The target is a probable branched-chain-amino-acid aminotransferase from a Rhodospirillaceae bacterium. The site is a largely helical surface bordered by strands and loops, and the binder is a 119-residue nanobody.

Target sequence: MSTARYSMLSQVDDWSSGAAWVDGKFVPAGLAAVSVFDWGFTRSDVTYDVVHVWRGQFFRLADHISRFRRSVAGLRMELRLSDIELSEILHGCVRRSGLRDAYVAMILTRGEPNPKWPKRLPSAFKGSNKLVC

Starting nanobody: QVQLVESGGGLVQPGGSLRLSCAASGSTSSILLMGWYRQAPGEQRESVASMFTNGWTEYADSVKGRFTISRDNAKNTVALQMNSLKPEDTAVYYCHAVKDLVDGLRRYWGQGTQVTVSS

Residues are numbered sequentially along each chain, not by an antibody scheme. All structures and binding changes here are computed, not measured.

## Step 1: L105I

Engineered into the starting design, the L105I mutation greatly loosens predicted binding. In CDR3, L105 rests against target F26 and E88, whereas the variant cannot be placed reliably. Isoleucine is equally hydrophobic but branches closer to the backbone, which may spoil the fit.

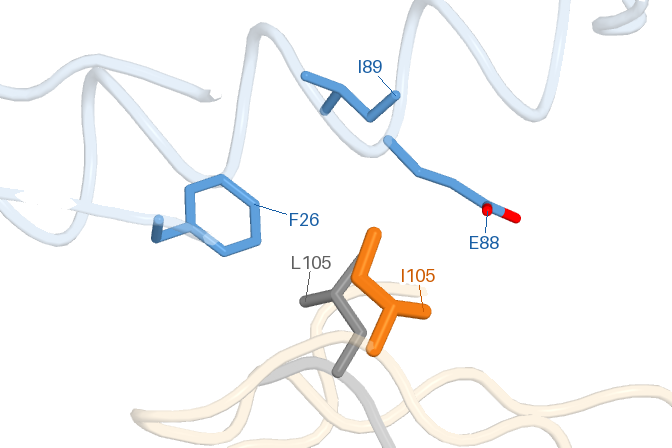
L105I near target F26, E88 and I89, with the old side chain gray, the new one orange and target residues blue. Dashes in these pictures mark polar contacts in a single prediction; the text follows the consensus of the predictions, so the two can differ.

## Step 2: D100N

According to the prediction, the D100N variant binds far worse than the starting design, still the current lead. D100 in CDR3 forms salt bridges with target R95 and R96. Asparagine keeps the shape without the charge, and the docking becomes uncertain, suggesting that the charge anchors this loop.

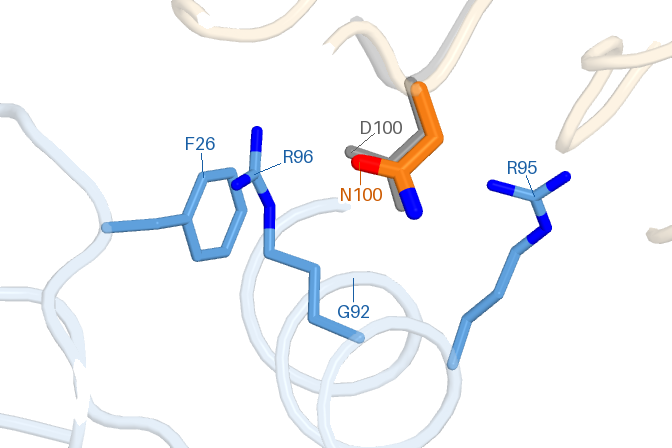
D100N laid onto the earlier pose, near target R95 and R96.

## Step 3: H96D

With H96D applied, binding is presumably much reduced. Binder H96, at the base of CDR3, only grazes target E88, and the variant has no dependable binding geometry. So slight a contact does not explain the loss, though aspartate might repel E88 or disturb the loop.

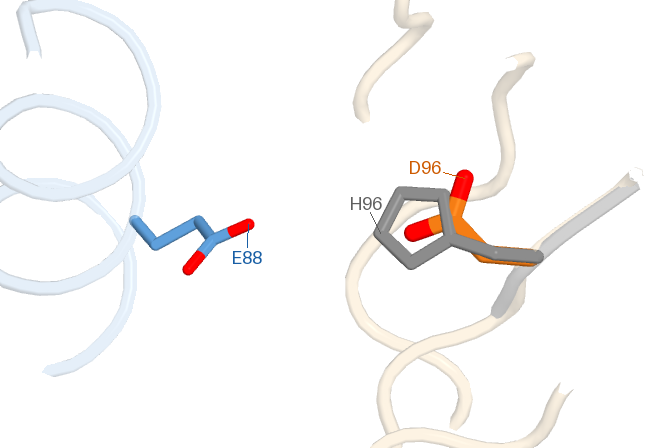
H96D laid onto the earlier pose, near target E88.

## Step 4: N54H

Relative to the current lead, N54H makes the modelled interaction far weaker. N54 in CDR2 hydrogen-bonds to target H91 and the backbone of target G56, while its own backbone bonds to target Q57. With histidine, no convincing complex emerges. The larger ring probably cannot reproduce the compact amide's geometry.

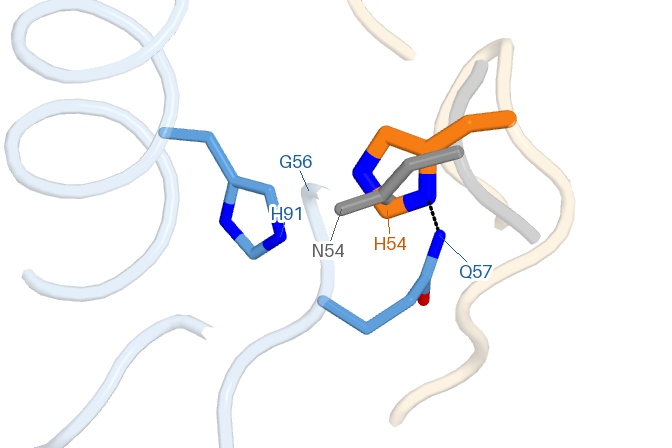
N54H near target G56, Q57 and H91.

## Step 5: S30D

The S30D mutation tightens predicted binding. S30 in CDR1 merely brushes target R95, while aspartate forms a salt bridge with it. A negative charge plausibly suits this arginine-bearing edge of the site. The variant becomes the current lead.

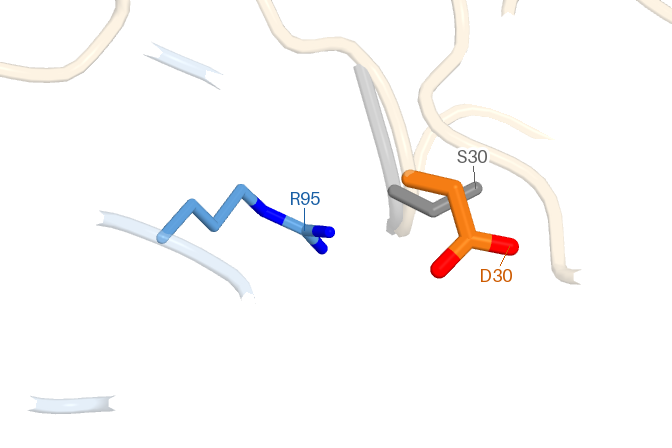
S30D beside target R95.

## Step 6: D103Y

The D103Y variant is predicted to bind better than the current lead. D103 in CDR3 has no steady partner. Tyrosine lies against target D13 and W15, hydrogen-bonds to D13, and makes a backbone-to-backbone hydrogen bond with target F26.

Elsewhere, binder S50 meets target I84, and binder T53 and the V102 backbone hydrogen-bond to target R95 and R96 respectively, although binder D30 loses its salt bridge. The gain may reflect a better-seated loop or the removal of a negative charge near D13. D103Y is carried forward.

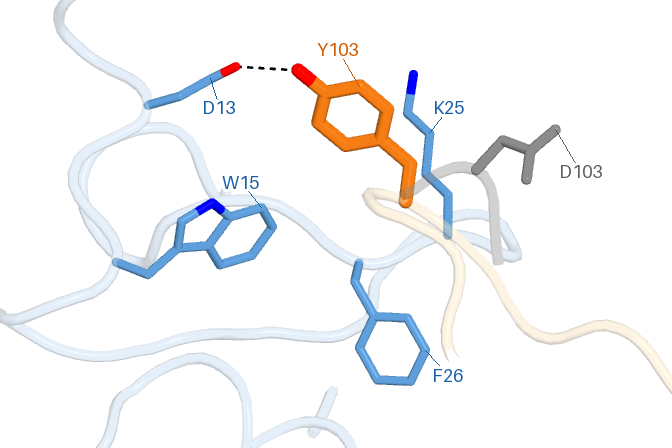
D103Y near target D13, W15, K25 and F26.

## Step 7: E58M

With E58M applied, binding is presumably enhanced. E58 in CDR2 hydrogen-bonds to target S87 but sits close to the like charge of target D83. Methionine gives up that bond while keeping contact with target D83 and I84, so relief of repulsion likely outweighs the loss. Binder N54 also settles against target Q57, and binder S50 leaves I84. The current lead now carries S30D/E58M/D103Y.

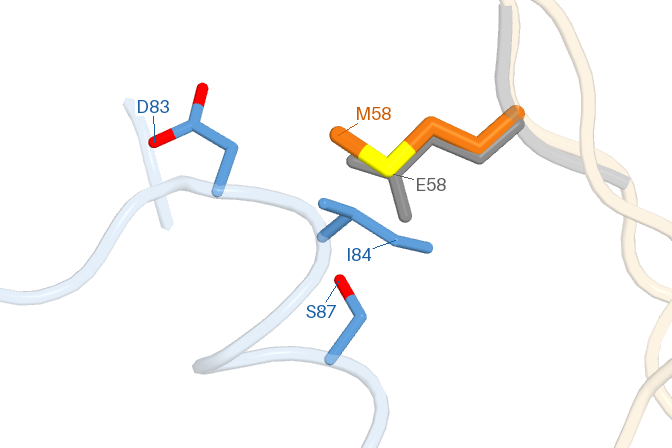
E58M near target D83, I84 and S87.

## Step 8: V102P

Relative to the current lead, V102P makes the computed interaction neither stronger nor weaker. This CDR3 position hydrogen-bonds to target R96 through its backbone. Proline preserves that bond and adds contact with target M8, to no evident benefit. The mutation is not adopted at this step.

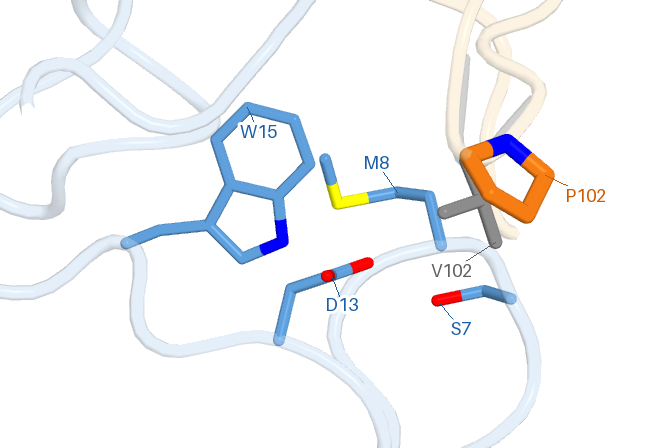
V102P near target S7, M8, D13 and W15.

## Step 9: D30E

Engineered into the current lead, the D30E mutation preserves predicted binding. D30 now only skims target R95, and the longer glutamate restores the salt bridge. Since this brings no gain, a nearby negative charge may matter more than a fixed ion pair. D30 stays.

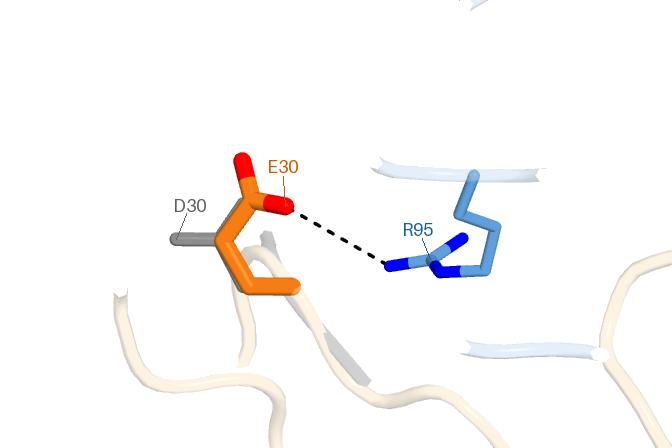
D30E beside target R95.

## Step 10: N54L

According to the prediction, the N54L variant binds far worse than the current lead. Leucine keeps the backbone hydrogen bond to target Q57, but its nonpolar side chain loses the bonds to target G56 and H91. With the histidine result, this suggests that the position needs both asparagine's size and its polarity.

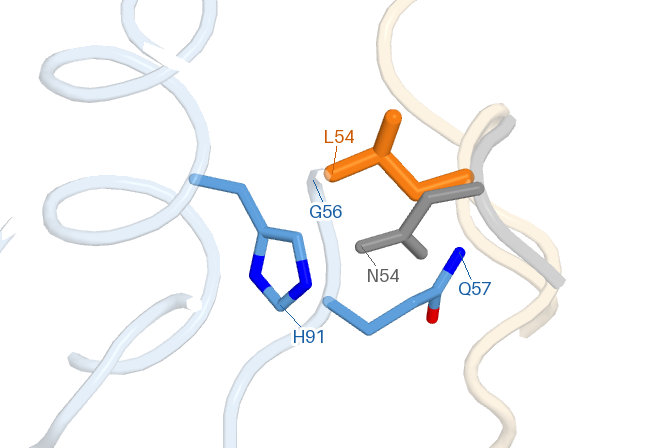
N54L near target G56, Q57 and H91.

## Step 11: N54L/W56N/G104A

With N54L/W56N/G104A applied, binding is presumably much reduced. Binder L54 makes only glancing contact with target G56 and Q57. In CDR2, W56 covers target L61, S87 and H91, and asparagine trades this broad surface for a hydrogen bond to Q57. In CDR3, A104 keeps glycine's backbone bond to target R96. Binder T53 loses its bond to target R95, while binder S50 regains target I84.

N54L is already very damaging alone, so the effects of the other two mutations cannot be separated. None is kept.

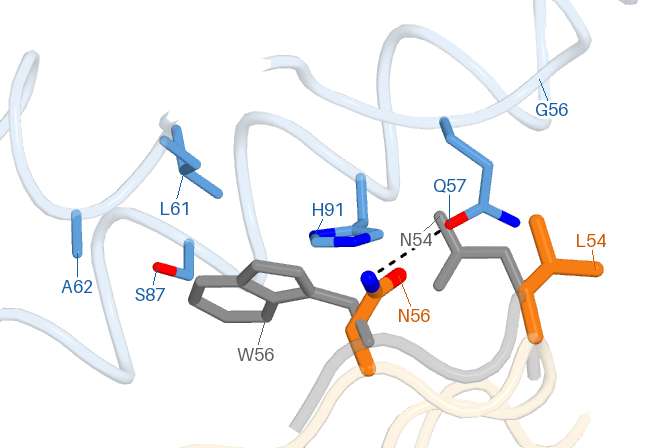
W56N and N54L near target G56, Q57, L61, S87 and H91.

## Step 12: F52L

Relative to the current lead, F52L makes the modelled interaction much weaker. F52 in CDR2 spans target I84, S87, E88 and H91 along a helix, but leucine reaches only H91. Although binder S50 picks up I84, binder L32, T53 and N54 lose contacts with target H91, R95 and G56 respectively. The aromatic ring appears to both cover the helix and position its neighbors.

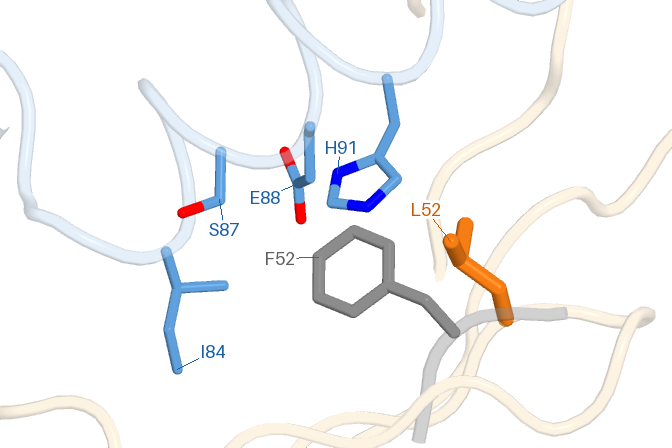
F52L against target I84, S87, E88 and H91.

## Step 13: Y103R

The Y103R mutation leaves predicted binding about the same. Arginine loses tyrosine's contacts with target D13 and W15 but keeps the backbone bond to target F26. The gain in step 6 therefore probably owes more to that bond, or to removing aspartate, than to the ring itself. Y103 is retained.

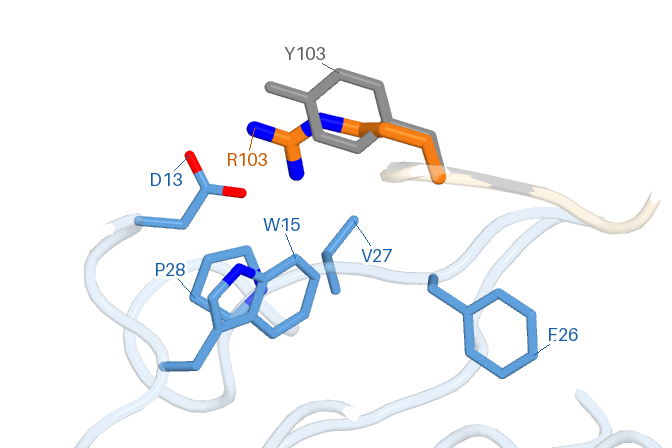
Y103R near target D13, W15 and F26.

## Step 14: L32W

The L32W variant is predicted to bind far worse than the current lead. L32 in CDR1 nestles among target E88, H91 and R95. With tryptophan the nanobody finds no well-defined position, most likely because the bulky ring does not fit this space.

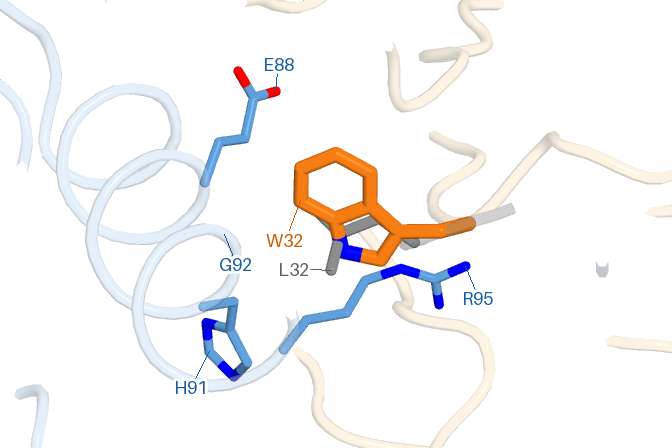
L32W near target E88, H91, G92 and R95.

## Step 15: F52S

With F52S applied, binding is presumably sharply reduced. Small, polar serine removes the ring that covers the target helix from I84 to H91, and the placement becomes unreliable. As with leucine, lost packing surface is the likely cause.

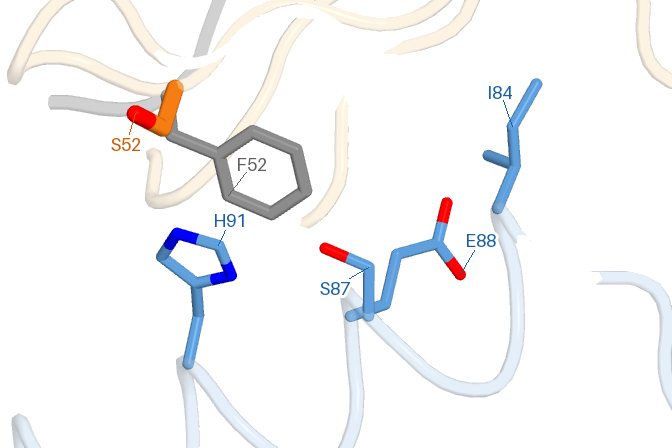
F52S near target I84, S87, E88 and H91.

## Step 16: T53A/V102P/L105F

Relative to the current lead, T53A/V102P/L105F makes the computed interaction stronger. In CDR2, A53 gives up threonine's hydrogen bond to target R95, while the backbone of binder I31 gains one to that arginine. Binder P102 keeps the backbone bond to target R96. Binder F105 retains leucine's contacts with target F26 and E88 and also reaches target I89.

Fuller hydrophobic packing is a plausible explanation, and V102P alone is neutral, but no variant isolates L105F or T53A. The credit belongs to the combination, which is kept.

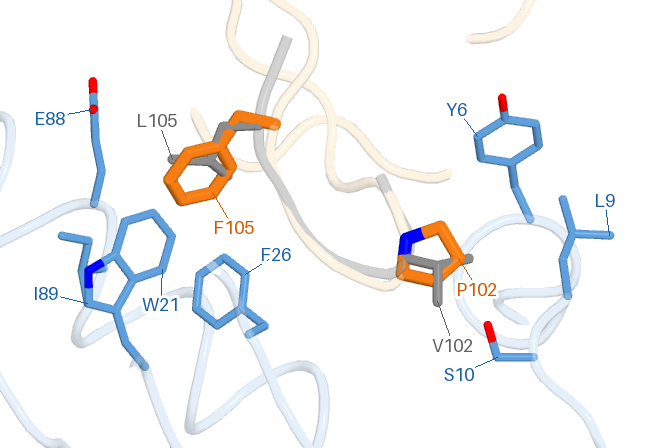
V102P and L105F near target L9, W21, F26, E88 and I89.

## What the target wants

The best design is S30D/T53A/E58M/V102P/D103Y/L105F, predicted to bind far better than the start, with a confidently modelled interface.

Final nanobody: QVQLVESGGGLVQPGGSLRLSCAASGSTSDILLMGWYRQAPGEQRESVASMFANGWTMYADSVKGRFTISRDNAKNTVALQMNSLKPEDTAVYYCHAVKDLPYGFRRYWGQGTQVTVSS

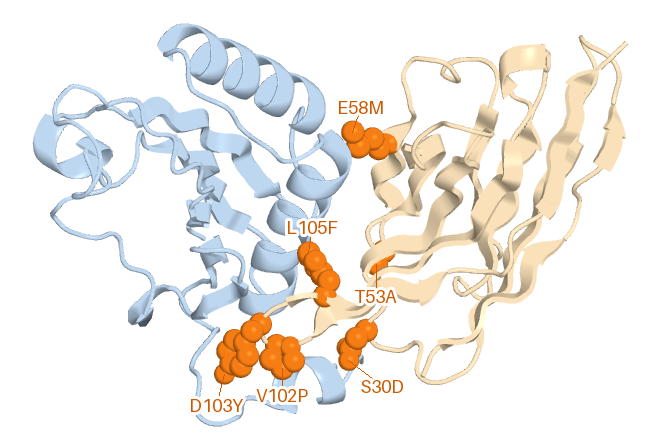
The final complex, with the target pale blue, the binder pale orange and side chains that differ from the start as orange spheres.

The predictions favor a close hydrophobic fit along the target helix from I84 to H91: an aromatic ring at binder position 52 and leucine at 32, with W56 alongside, though it is never varied alone. At binder 105, near target F26, leucine or phenylalanine is accommodated. Binder 54 favors asparagine for its hydrogen bonds to target G56 and H91.

They also favor matching the target's charges, with aspartate at binder 100 facing target R95 and R96, either acidic residue at 30, and neutral methionine at 58 beside target D83. Binder 102 and 103 seem to work mainly through the backbone, accepting valine or proline and tyrosine or arginine respectively.

By the same predictions, the choices to avoid in the binder are a smaller side chain at 52, tryptophan at 32, isoleucine at 105, histidine or leucine at 54, loss of charge at 100, and acidic residues at 58, 96 or 103, near the target's own acidic side chains.